The target, a GNAT family acetyltransferase from Gammaproteobacteria: MSIYELEHAVFRETKKTFNLNSFEENKLALVCLINQAHTDINIYSHTLNPLVFDTEAVIFACEQFCLKNHRTHINILVNETRPITRISHRLLGLSHRFSSSISFKKVAAASPPREDDFVCFDKSAYLQIPNYQHYVGLCNFSDADRTAQFLSYFKSAWEISSPDIELRSLPL

The starting design, a 77-residue minibinder: DPFRAAFLKILPKAKDPDLALGLTLFFNIAARSYARQRSKSKSGGEKRRLDRDFKRDMKRMLARYKKVVARTNAALQ

Co-folded model of the target and the binder:
Amino acid sequence: MSIYELEHAVFRETKKTFNLNSFEENKLALVCLINQAHTDINIYSHTLNPLVFDTEAVIFACEQFCLKNHRTHINILVNETRPITRISHRLLGLSHRFSSSISFKKVAAASPPREDDFVCFDKSAYLQIPNYQHYVGLCNFSDADRTAQFLSYFKSAWEISSPDIELRSLPL
Amino acid sequence: DPFRAAFLKILPKAKDPDLALGLTLFFNIAARSYARQRSKSKSGGEKRRLDRDFKRDMKRMLARYKKVVARTNAALQ
Repeated sequence: MSIYELEHAVFRETKKTFNLNSFEENKLALVCLINQAHTDINIYSHTLNPLVFDTEAVIFACEQFCLKNHRTHINILVNETRPITRISHRLLGLSHRFSSSISFKKVAAASPPREDDFVCFDKSAYLQIPNYQHYVGLCNFSDADRTAQFLSYFKSAWEISSPDIELRSLPL
Repeated sequence: DPFRAAFLKILPKAKDPDLALGLTLFFNIAARSYARQRSKSKSGGEKRRLDRDFKRDMKRMLARYKKVVARTNAALQ
């Protein structure tokens, strides 16, 4: 996989699946996808792995996305909240600063379990980590069919989820 | 052009390499996207809108760069 090719991939045009073999490659792909998304980013993650999601590059990209216009939204659905609140994860902090643009919820016990993390960019592109405990991933900048499959699960899980009181409060 | 000059003035001050990566990717992707959209535009009205949005977005981005660089540099101390 060429880093140059990944950095130059075009949202809704590049129909290649990139294999991401490190935290750095997953972070690079995530930033490139966030920077090109238009309206919705949907994040499904077990623990919101801070080595990717709590990095200056990703936090900066998310902030720029929220400021792009008033129609942008980031939906974040997590399985475990304690790892996030314990470290004062900056995506959680960002959700409090951009409360109308970032929604943060916990997966309900009734939702079917999954081993992966995934992120959907509008209805067009995705990044997936098939096993969240081994952060090796794949992404595609233009695959509406596979993105729709991820979004089908996300929407169902989101509908029955509820805000967790711990996610609403900032540590003192 | 003035945005690239301003960006290149700020970028070396970002001591956190992860922040430097984020700033560089955002700038380069935004600039390429604007150039691509402008070259495909078929009306002067659309070109003027693209130019206005790019100018606004770059001004906003550069203002944030200064704050983010200062914050992350302080955190490294």

The binder's second helix lies across a largely helical site, from target E56 and K27, over L28, V31 and N35, to E7 and E13. Its third helix meets target F60 and L67. All structures and binding effects described here are computed predictions, not measurements. Each mutant is built from and compared with the parent, the best design up to that point.

## Mutant 1: positions 63 and 72

Swapping A to K at position 63 and T to N at position 72 gives a predicted gain, and this mutant becomes the parent. Both lie in the third helix. Position 63 makes no stable contact either way, and N72 only grazes target E56, against which the threonine rested. These contacts neither explain the gain nor single out one swap.

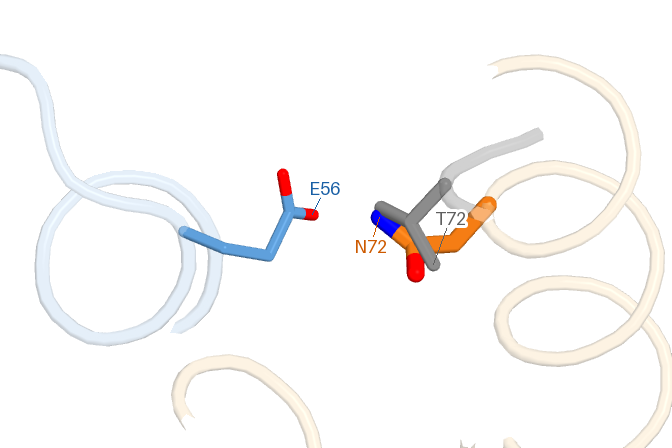
T to N at position 72 beside target E56, with the old side chain gray, the new one orange and target residues blue. Dashes in these pictures mark polar contacts in a single prediction; a bond that most other predictions lack is treated as absent in the text.

## Mutant 2: positions 18 and 25

D to R at position 18 with L to F at position 25 ranks far lower. In the parent, D18 forms a salt bridge with target K27 and hydrogen bonds to the backbone of E56 and A57, while L25 nestles against target E7, L28 and V31. The mutant docks differently, with R18 on target R86 and F25 on T47 and P83. Either swap could be responsible.

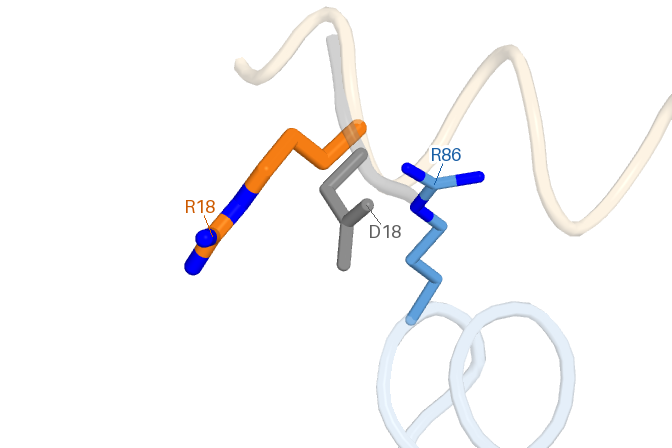
D to R at position 18 with target R86, the old binder overlaid on the new pose.

## Mutant 3: position 25

Alone, L to F at position 25 is predicted to be severely damaging. F25 again ends up against target T47 and P83, so this swap suffices to move the binder. The hydrophobic patch at target L28 and V31 probably suits leucine's shape better than a rigid ring.

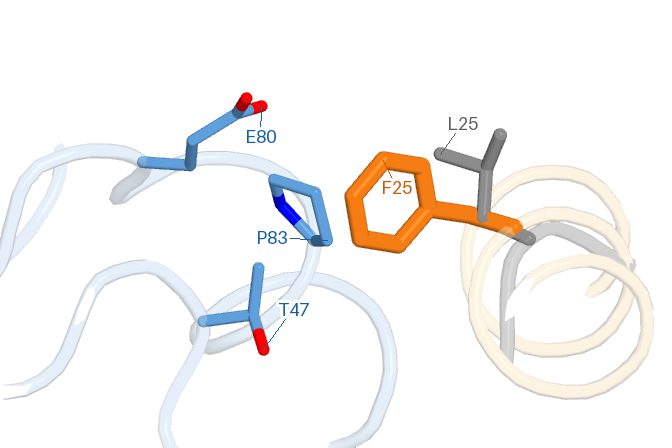
L to F at position 25 with target T47, E80 and P83, the old binder overlaid on the new pose.

## Mutant 4: position 32

R to T at position 32 brings a predicted loss. The arginine hydrogen bonds to the backbone of target E7 and leans on H8, and threonine seems too short to do either. Binder I29 also loses target C32, and a new salt bridge from binder R36 to target E13 does not compensate.

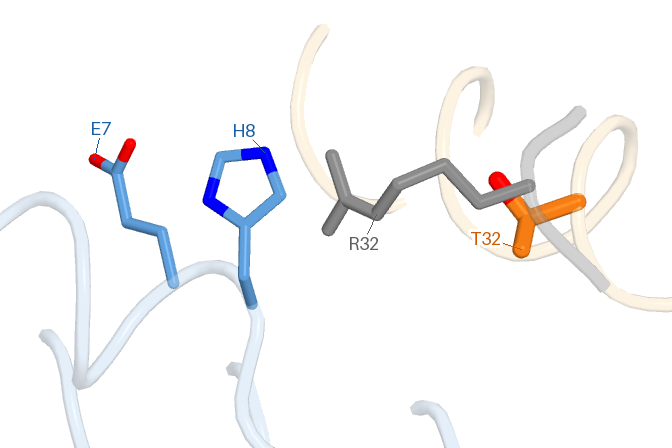
R to T at position 32 near target E7 and H8.

## Mutant 5: position 23

With L to Y at position 23, the design ranks lower. Tyrosine still touches target F60, but binder Y65 and V68 lose that ring, and binder F26 loses target N35. The larger side chain may disturb the packing around it.

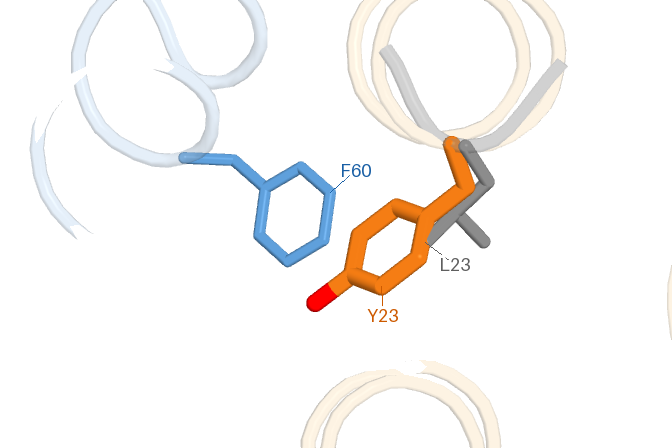
L to Y at position 23 beside target F60.

## Mutant 6: positions 19 and 29

Combining L to W at position 19 with I to E at position 29 gives a large predicted loss, and no reliable pose emerges. In the parent, L19 rests on target E56, and I29 on C32, N35 and Q36. Added bulk at the first or a partly buried charge at the second could be the cause.

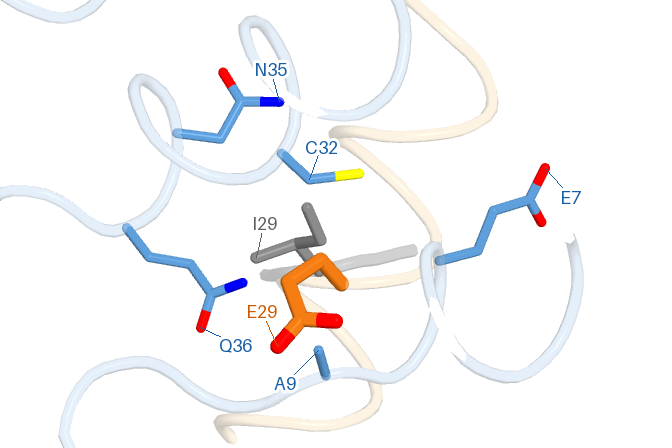
I to E at position 29, overlaid on the parent's pose, with target E7, A9, C32, N35 and Q36.

## Mutant 7: position 32

R to V at position 32 ranks far lower, and the binder cannot be placed with confidence. Like threonine, valine is short and branched near the backbone, and its side chain cannot donate a hydrogen bond. Both results suggest that arginine's reach to target E7 matters.

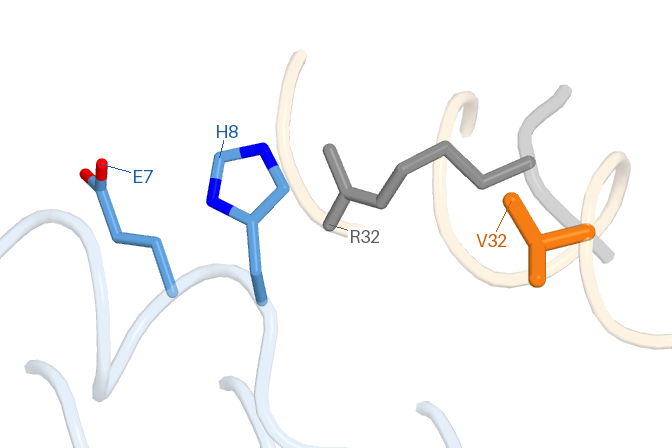
R to V at position 32 near target E7 and H8.

## Mutant 8: position 64

R to M at position 64 is predicted to be damaging. The parent's arginine hydrogen bonds to target Q64 and lies against L67, whereas methionine meets target P50 in a different pose. Methionine keeps much of the length but lacks the polar tip, which may help hold the third helix in place.

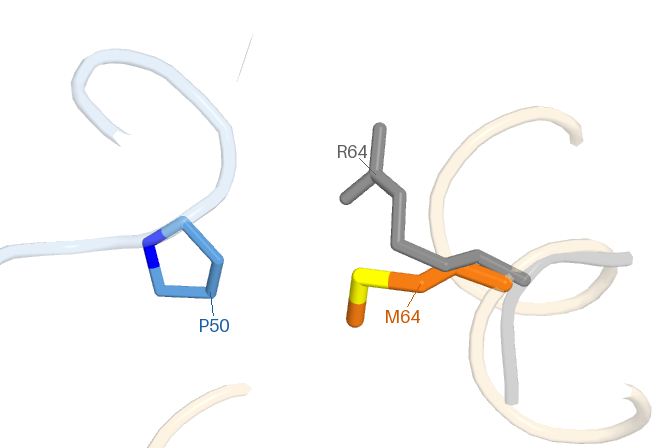
R to M at position 64 with target P50, the old binder overlaid on the new pose.

## Mutant 9: position 22

A large predicted loss follows G to Q at position 22, leaving the pose uncertain. The glycine just brushes target A57 and F60. The second helix probably passes too close to the target here to admit a long side chain.

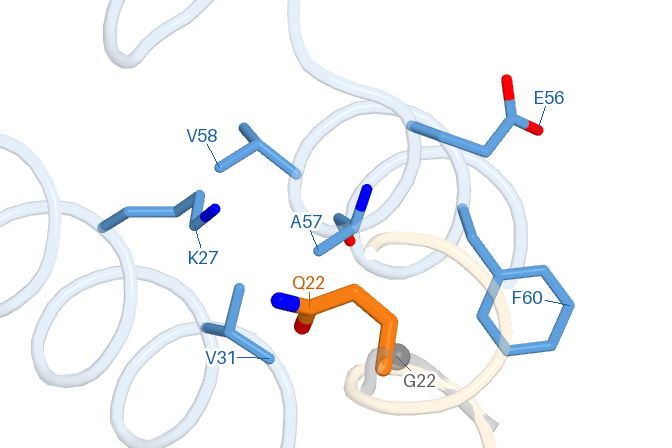
G to Q at position 22, overlaid on the parent's pose, with target K27, V31, E56, A57, V58 and F60.

## Mutant 10: positions 25 and 71

L to I at position 25 together with R to Y at position 71 ranks far lower. Isoleucine keeps target L28 and V31 but loses E7. R71 had only a glancing contact with target E63, and tyrosine finds no lasting partner. These small changes do not clearly account for so large a drop, and neither swap is isolated.

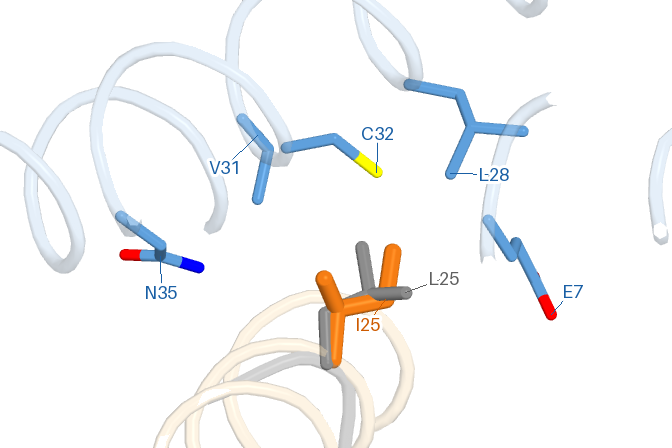
L to I at position 25 among target E7, L28, V31, C32 and N35.

## Mutant 11: positions 23 and 36

Pairing L to I at position 23 with R to L at position 36 is predicted to be strongly damaging. I23 still touches target F60, while L36 gives up the arginine's contact with target V10. The contacts alone leave the size of the loss unexplained.

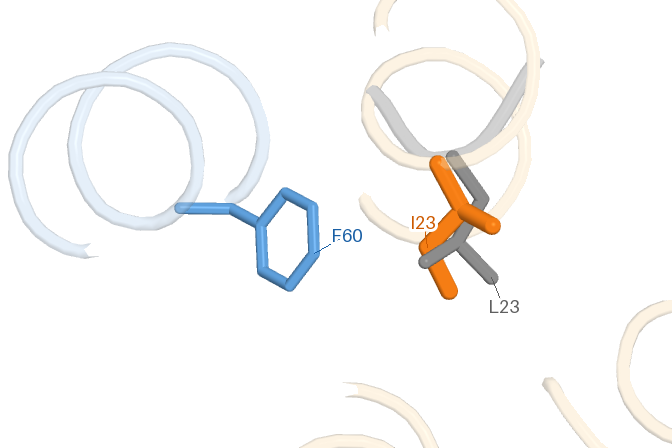
L to I at position 23 beside target F60.

## Mutant 12: position 40

K to R at position 40 is predicted to be advantageous and is carried into the parent. Both side chains form a salt bridge with target E13, a loop residue. Arginine's broad guanidinium group may engage the carboxylate with better geometry.

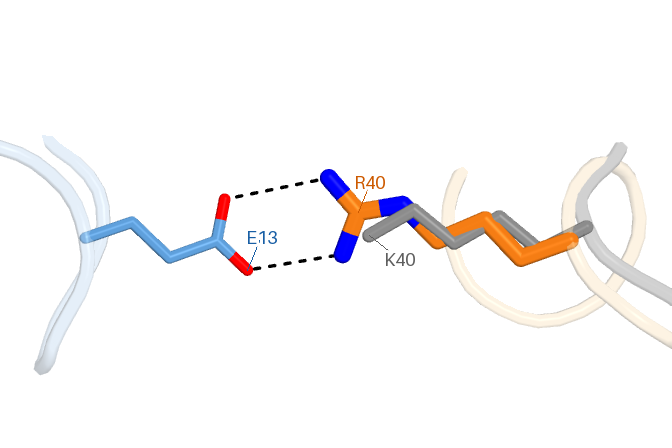
K to R at position 40 beside target E13.

## Mutant 13: position 40

R to E at position 40 ranks lower. The salt bridge from this position to target E13 disappears, as expected when two acids meet. Binder R36 pairs with E13 instead, without making up the loss.

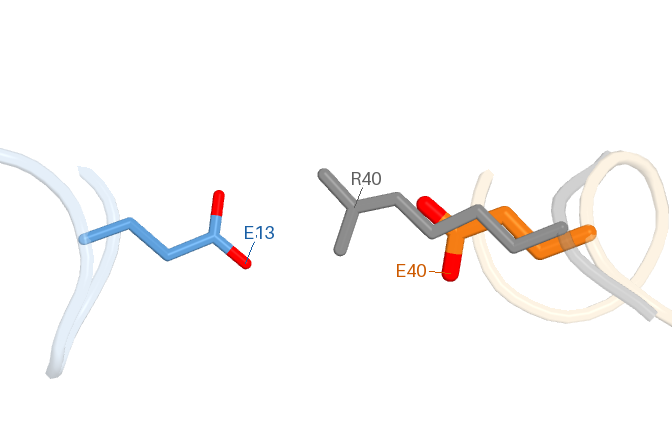
R to E at position 40 near target E13.

## Mutant 14: position 26

The mutant with F to H at position 26 ranks higher and becomes the parent. Histidine keeps the contacts with target N35, F60 and Q64, and a smaller, polar ring may better suit a spot flanked by two amides. Binder R64 also shifts its hydrogen bond from target Q64 to the backbone of L67.

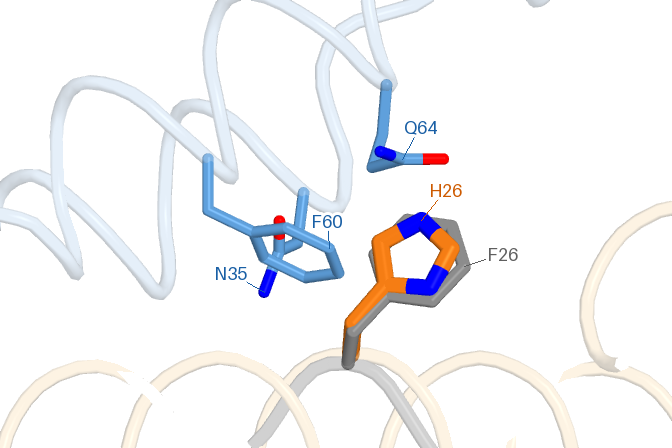
F to H at position 26 among target N35, F60 and Q64.

## Mutant 15: position 29

I to V at position 29 is predicted to be tolerated, with no clear gain, so the parent keeps isoleucine. Valine loses target C32 but retains N35 and Q36, suggesting that the C32 contact contributes little.

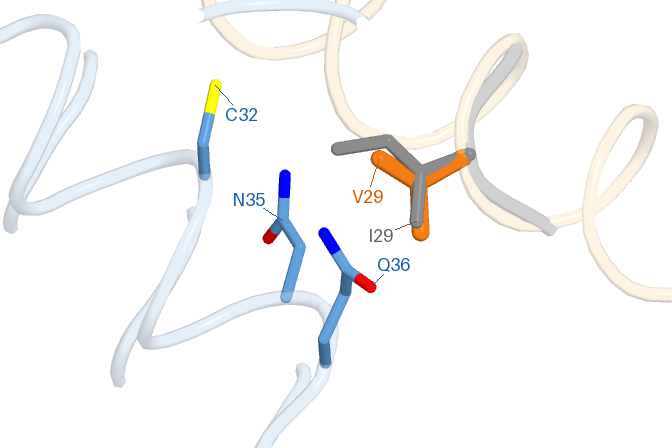
I to V at position 29 near target C32, N35 and Q36.

## Mutant 16: position 36

On its own, R to L at position 36 leaves the ranking about level and is not kept. The contact with target V10 goes, while binder R32 gains a hydrogen bond to the backbone of target A9. This points to the swap at position 23 as the likelier problem in mutant 11, although the parent has since changed.

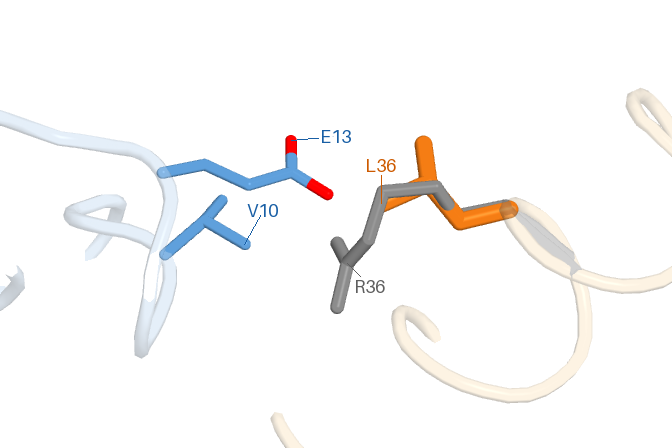
R to L at position 36 near target V10 and E13.

## Mutant 17: positions 18 and 32

D to A at position 18 plus R to L at position 32 produces a large predicted loss. The pose changes: A18 sits against target K27 and L28, and L32 has no stable partner. The salt bridge to target K27 and the backbone hydrogen bonds to E56, A57 and E7 vanish together, so the swaps' separate costs are unknown.

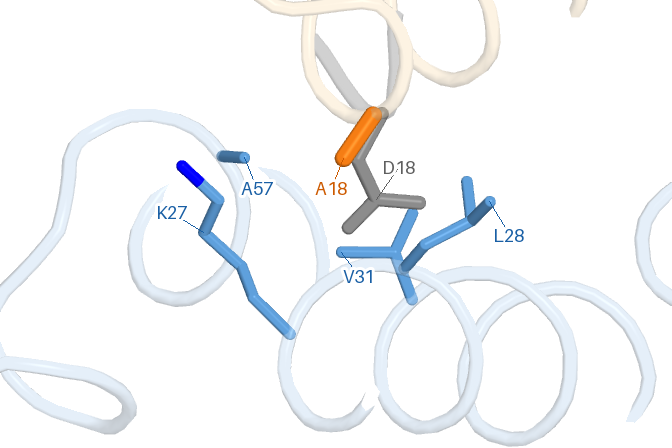
D to A at position 18 with target K27, L28, V31 and A57, the old binder overlaid on the new pose.

## The final design and the target's preferences

The best design overall is mutant 14: DPFRAAFLKILPKAKDPDLALGLTLHFNIAARSYARQRSRSKSGGEKRRLDRDFKRDMKRMLKRYKKVVARNNAALQ

It carries F to H at position 26, K to R at position 40, A to K at position 63 and T to N at position 72, and ranks far higher than the start. Its confidently modelled interface includes a hydrogen bond from binder N72 to target E56 and a salt bridge from binder R71 to target E63.

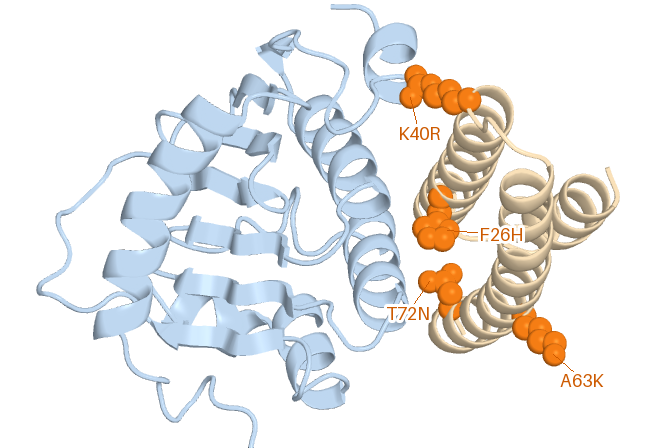
The final complex, with the target pale blue, the binder pale orange and side chains that differ from the start as orange spheres.

The predictions favor a close-fitting center on the binder's second helix: glycine at position 22, leucine at 23 against target F60, leucine at 25 against L28 and V31, and histidine at 26 between N35 and Q64. Binder L19, Y65 and V68 complete the packing around target F60. Around this center, they favor arginine at 32 for the target's E7 backbone, at 40 for E13 and at 64 for L67. Aspartate at 18 matches target K27 and the nearby backbone, though it is never swapped alone. Position 29 accepts isoleucine or valine, and position 36 arginine or leucine.

The predictions disfavor added bulk at binder positions 22, 23 and 25, short side chains at 32, an acid at 40 and removal of the polar tip at 64.